Engineer: A phenylalanine on a beta strand marks the middle of the site on our target, an SseB N-terminal domain-containing protein from Campylobacter.

The target is MNENLNDFIEAFLLDGGEQSEKALIAALKKAEFLAPVLINQALAKPDGSAVYEEEGSNIKFVLLEDEESGLSYFSAFSSRGEMMRWRNDAEQEAINLRLKDYAAMLESAEGKYAGVVIDAFSHSLILDLAKLKAICTE

The starting minibinder is RRELEAAFAERYRDSPNGEDRARIGARLREAEDAPEYRYYPARSREEAERLAERYRPILERLEKERGVKYHQIITDNGLLVPLR

The predicted pose of the binder on its target:
Amino acid sequence: MNENLNDFIEAFLLDGGEQSEKALIAALKKAEFLAPVLINQALAKPDGSAVYEEEGSNIKFVLLEDEESGLSYFSAFSSRGEMMRWRNDAEQEAINLRLKDYAAMLESAEGKYAGVVIDAFSHSLILDLAKLKAICTE
Amino acid sequence: RRELEAAFAERYRDSPNGEDRARIGARLREAEDAPEYRYYPARSREEAERLAERYRPILERLEKERGVKYHQIITDNGLLVPLR
């Protein structure tokens, strides 16, 4: 419970054995990630014609693009420290998401995005939809 | 042990272009085109589910008017609705 997800990632990358894999998968299933968001100020107050638009906020998830392939990924940070490697701003807005939420987001986008990158500015663990589903189902 | 490592590496070989993850990570840049969502914060998954039920009729009406499908993504921390 208090164990750092980064330690599980490092152990798996060094060892690659069955036990380190099981431990990493279990940790990934339980983890919450910071998904950095940008609030769109131009949409802060819609025209008021629909009641539901007066609640909530319009947000954009920060995507990371591989400039050679053109593939884009949702970003997921295991800690604020990892997110601050991207942007050194302690007040950066973020939403807590689980990997199953990223899977749902990727499914709803119908293949537009390639996956999620966990801690893109350290270990850069990349999970596509197939891997997310495998992790989240067992 | 080596066979288990190869099998696991093969399972995670499905990086979208088959490249090493570290090389991809070094090339990542903030994308200019980002997906937009309507986000409704909630204190629990149960509250997010109730928000989804409350907004379903409104979204269904908008789907009919706009000829599009809206997805509701229920999270432990709120409700997400992708925008077009």

Analyst: All structures and binding outcomes here are computed predictions, not measurements. Mutations are in the binder, and each mutant is compared with the current lead, initially that starting design.

Engineer: Do E19D, D33E, A34V and I74S leave predicted binding intact?

Analyst: No, they impair it severely. Loop residue A34 rests against target K60, while the others make little contact. The mutant has no reliable pose, so the cause is unclear.

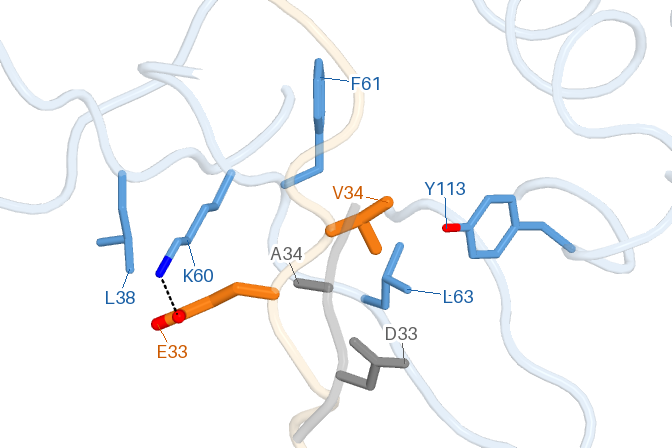
A34V and D33E near target K60, F61 and L63, with old side chains gray, new ones orange and target residues blue. Throughout, dashed lines are the polar contacts of just the one model drawn; the discussion ignores those that don't recur across predictions.

Engineer: Is the R29L, Y39F mutant predicted to bind worse?

Analyst: Yes, worse. F39 keeps the tyrosine's strand pairing with target S57 and its packing on I59 and I95. L29, however, loses arginine's salt bridge to target E67 and backbone bond to E65, making it the likelier cause.

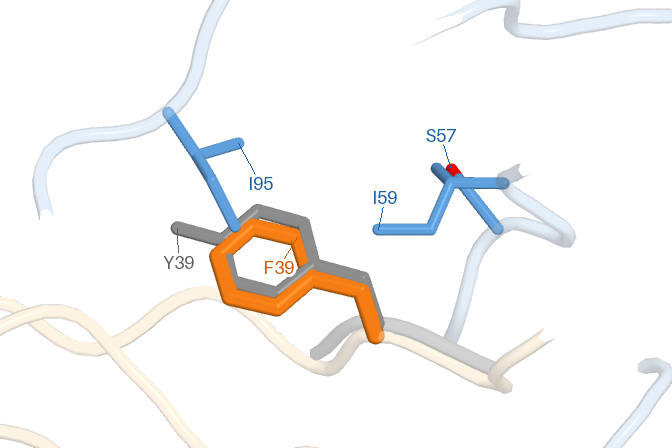
Y39F beside target S57, I59 and I95.

Engineer: Can you tell me whether F8P with Y55R damages the interface?

Analyst: Yes, predicted binding suffers greatly. Loop residue F8 lies against target F12 and E21, while helical Y55 packs on target Y52 and hydrogen-bonds to E55. Neither replacement holds a steady contact, so either lost ring could matter.

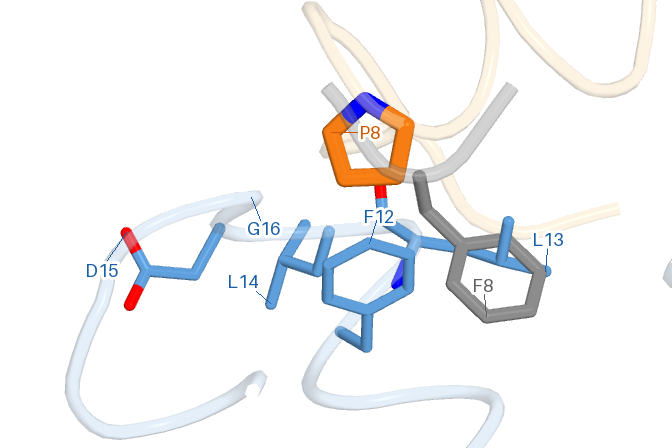
F8P near target F12, L13 and L14, with the old binder overlaid on the new pose.

Engineer: Does modelled binding survive F8M, A31L, Y37R and R45N?

Analyst: No, it falls sharply, with no dependable pose. A31 pairs with target L63, and strand residue Y37 covers target I59, F61 and M105. Arginine plausibly suits that greasy patch poorly, but it is only one of four changes.

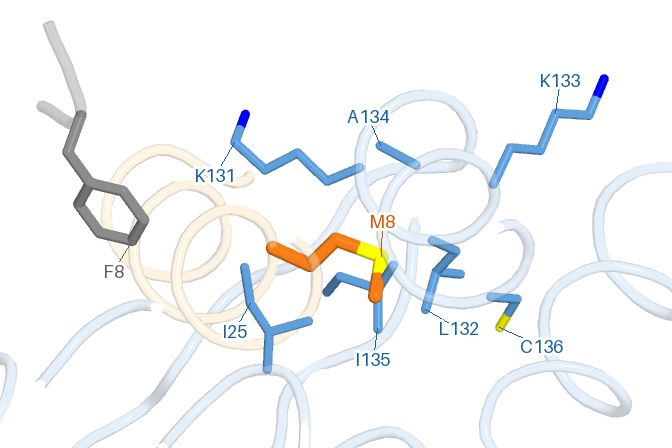
F8M overlaid on the earlier pose, with target I25, K131 and I135.

Engineer: Is the L4Q, F8L, E30Y, R54N mutant expected to bind worse?

Analyst: Yes, worse. N54 gives up the helix's salt bridge to target E55. In a shifted pose, L8 moves to target W86, and Y30 trades W86 for L38 and K60. Binder R27 also loses its salt bridge to target D66, so lost charge pairs may contribute.

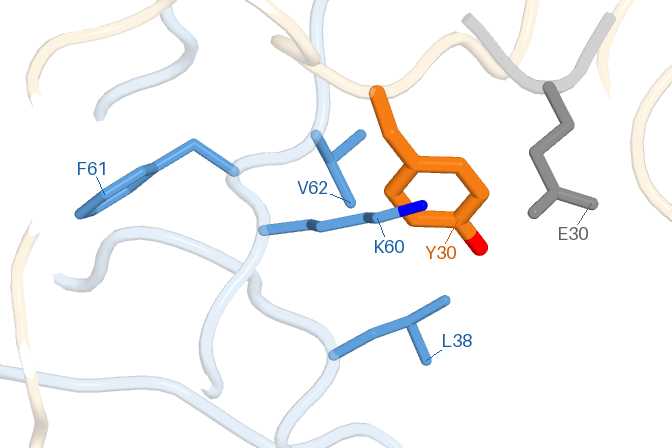
E30Y near target L38, K60 and V62, with the old binder overlaid on the new pose.

Engineer: Would Y37R with R54I damage the interface?

Analyst: Yes, predicted binding is far worse, without a credible pose. Arginine again replaces the ring over target F61, while isoleucine cannot form a salt bridge with target E55. Suspicion of Y37R grows, though it isn't isolated.

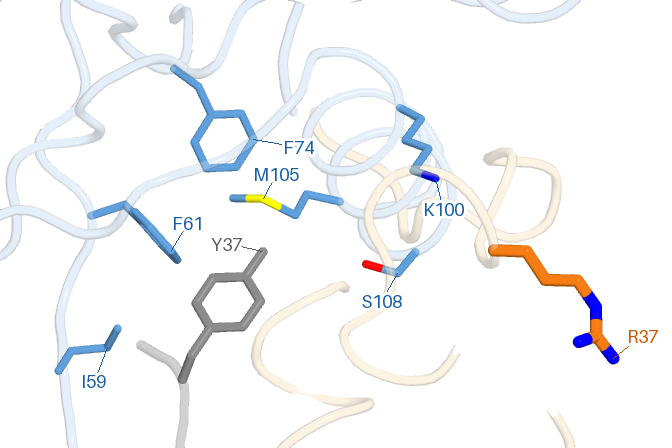
Y37R overlaid on the earlier pose, near target I59, F61 and M105.

Engineer: Do R27Q and N77L preserve predicted binding?

Analyst: No, they weaken it greatly. R27 bridges to target D66 and E68, whereas neutral Q27 merely leans on E67. L77 loses asparagine's hydrogen bond to the backbone of target N96. Both loops thus surrender polar links, a plausible explanation.

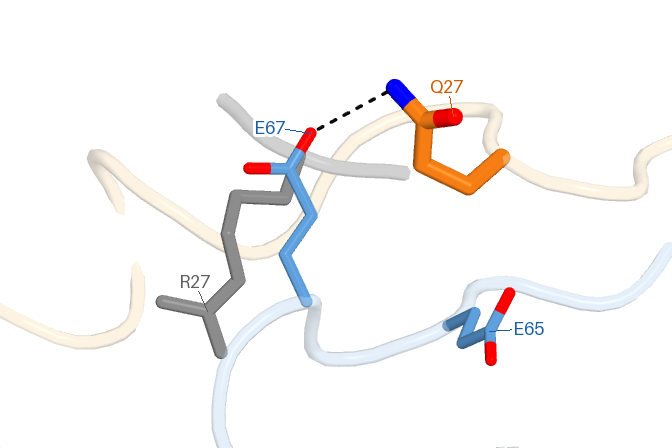
R27Q near target E65 and E67, with the old binder overlaid on the new pose.

Engineer: Is the R1K, E5D, R21Q, R66L mutant a weaker predicted binder?

Analyst: Yes, much weaker, and its pose is uncertain. Only helical R21 has a substantial contact beforehand, against target L13. Glutamine may be too short there, but the contacts hardly explain so large a drop.

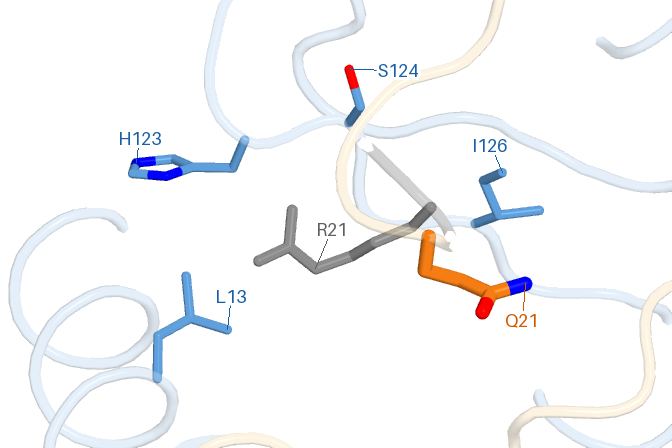
R21Q near target L13, H123, S124 and I126.

Engineer: Can you say whether E19R, E30V, Y37W and N77H harm the interface?

Analyst: They don't; predicted binding improves. W37 keeps the backbone bond to target I59 and packing on F61 and M105, and its larger ring reaches F74. H77 hydrogen-bonds to target E32 and packs on N96. V30 sits against target L38, K60 and V62, while R19 makes no steady contact. The credit can't be divided, and all four pass into the current lead.

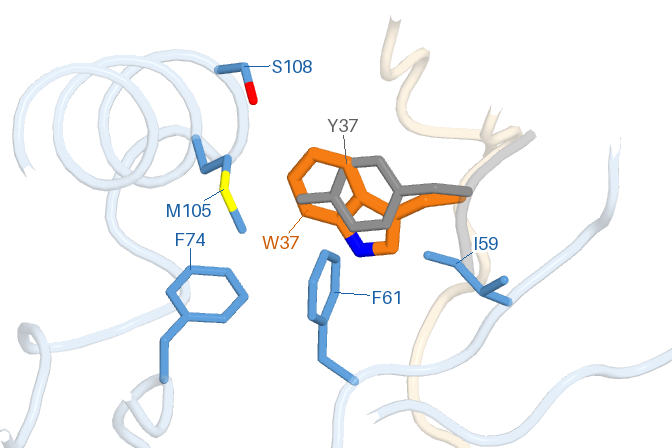
Y37W among target I59, F61, F74 and M105.

Engineer: Do Y39M and I73L leave modelled binding intact?

Analyst: No, they impair it badly. Both strand residues stay hydrophobic, but M39 loses target I95 and L73 loses target A104. Binder W37 also slips off target F74. Shape appears to matter as well as greasiness.

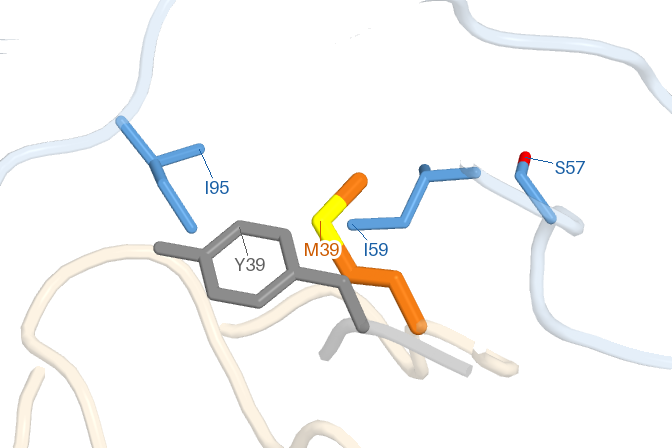
Y39M beside target S57, I59 and I95.

Engineer: Is the G25D, A31D mutant predicted to be worse?

Analyst: No, it's comparable. Helix position 25 has no steady contact either way, and in the current lead loop position 31 only grazes the target, as does its replacement. That may explain the tolerance. Neither mutation is kept.

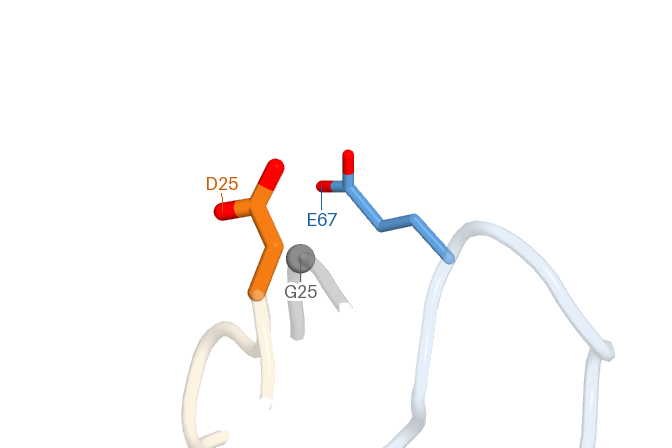
G25D near target E67.

Engineer: Would A9P with P82L damage the interface?

Analyst: No, predicted binding benefits. P82 only brushes target S108, whereas L82 packs on A109, extending its strand's hydrophobic contact. Position 9 has no steady contact, but proline may reshape its loop: binder R11 now bridges to target E10, and binder Y12 meets target L14 and H123. Either mutation could be responsible, and both join the current lead.

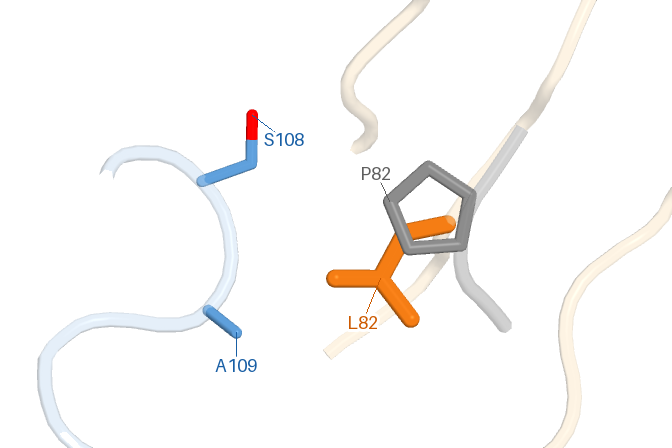
P82L beside target S108 and A109.

Engineer: Do A6V and R23P leave predicted binding intact?

Analyst: Yes, essentially untouched. Neither original residue has a steady contact; V6 skims target L13 and H123, and P23 packs on target F121. The pose shifts, and new contacts at the binder's N-terminus perhaps offset those its R11 and Y12 lose. The current lead stays.

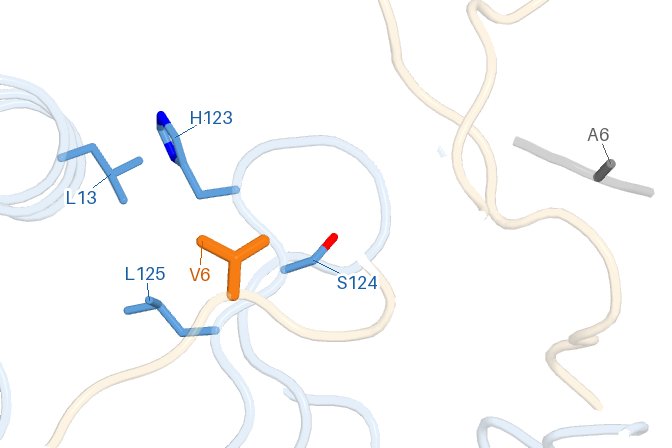
A6V near target L13, H123 and S124, with the old binder overlaid on the new pose.

Engineer: Is the L4H, V30I, I58L, L80K mutant expected to bind worse?

Analyst: Yes, far worse, with no trustworthy pose. L4, V30 and I58 touch target F121, W86 and Y52 respectively, and strand residue L80 covers target F61 and M105. Burying lysine there is probably costly, though the others may contribute.

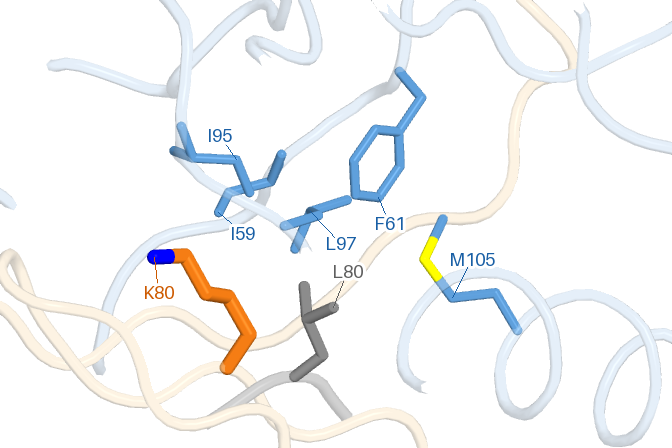
L80K near target I59, F61 and M105.

Engineer: Can you tell whether R29L, P35A, I58L and R61K hurt the interface?

Analyst: Yes, predicted binding suffers. L29 forfeits the backbone bond to target E65 and salt bridges to E65 and E67, while L58 only grazes target Y52, where isoleucine packs. Positions 35 and 61 make little contact. As with the earlier R29L mutant, losing charge beside an acidic stretch is a plausible cause.

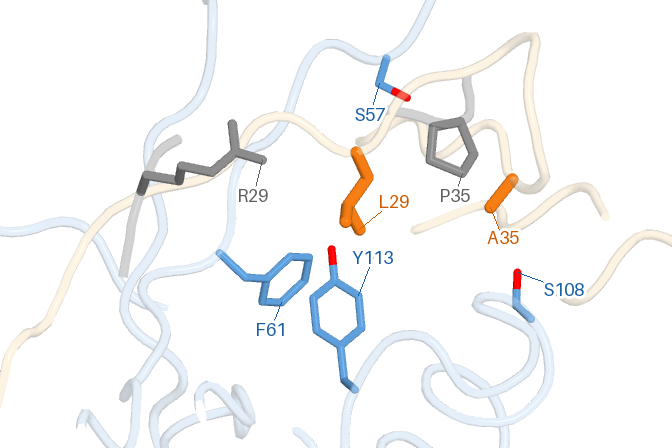
R29L and P35A with target S57, F61 and Y113, the old binder overlaid on the new pose.

Engineer: Do L4I and E36Q preserve modelled binding?

Analyst: No, they impair it. Loop residue L4 packs on target F121, and E36 on target N58 and K60, but neither replacement keeps a steady contact. Leucine's shape or glutamate's charge near lysine may matter.

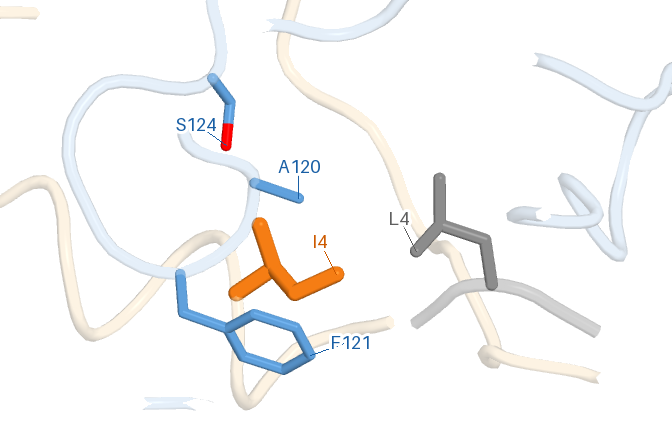
L4I near target A120, F121 and S124, with the old binder overlaid on the new pose.

Engineer: Is the Y12W, L80D mutant a weaker predicted binder?

Analyst: Yes, drastically, and no pose is convincing. Loop residue Y12 packs on target E10, L13 and L14 and hydrogen-bonds to H123; tryptophan is bulkier and lacks its hydroxyl. D80 again puts charge where leucine covers target F61 and M105. Either could be responsible.

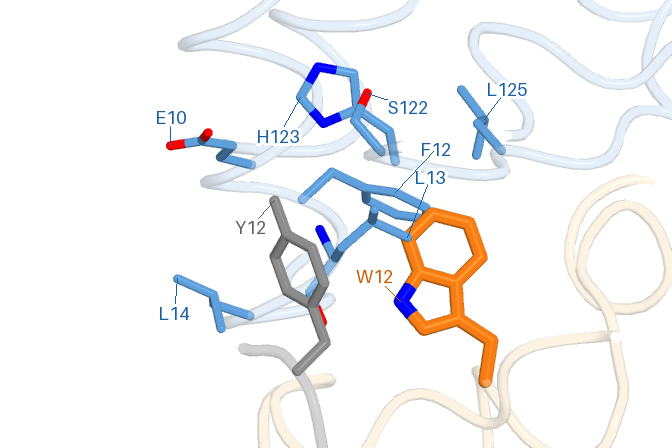
Y12W overlaid on the earlier pose, near target E10, L13, L14 and H123.

Engineer: Which design comes out best?

Analyst: The one carrying A9P, E19R, E30V, Y37W, N77H and P82L, predicted to bind far better than the start, with a confidently modelled interface.

Its sequence is RRELEAAFPERYRDSPNGRDRARIGARLRVAEDAPEWRYYPARSREEAERLAERYRPILERLEKERGVKYHQIITDHGLLVLLR

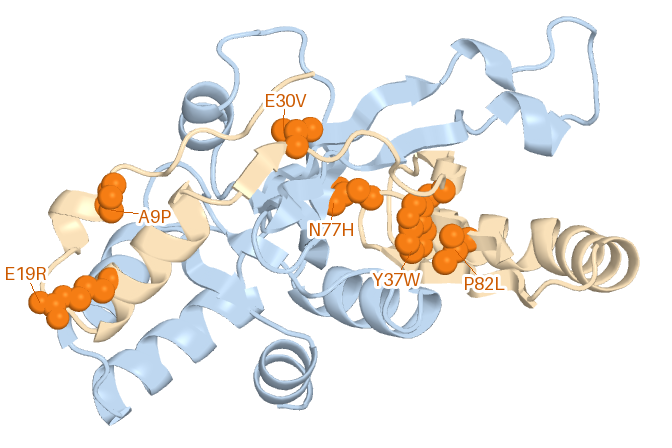
The final complex, target pale blue and binder pale orange, with side chains that differ from the start as orange spheres.

Engineer: What does this target want from a binder?

Analyst: The predictions favor backbone pairing with target S57, I59, L63 and E65, supported by well-fitting hydrophobic side chains. That means aromatics at binder positions 37 and 39, with W37 and L80 covering target F61 and M105, and I73 and L82 against the target helix bearing A104 and A109. Binder Y55 and I58 meet target Y52.

Around that core, they favor binder R27 and R29 facing the acidic target stretch from E65 to E68, R54 facing target E55, a hydrogen-bonding side chain at binder position 77, and binder Y12 and R21 against target L13 and H123.

They disfavor charge at binder positions 37 and 80, loss of those arginines, and assuming that similar hydrophobic residues are interchangeable. Since every mutant combines changes, each single-position preference remains an inference.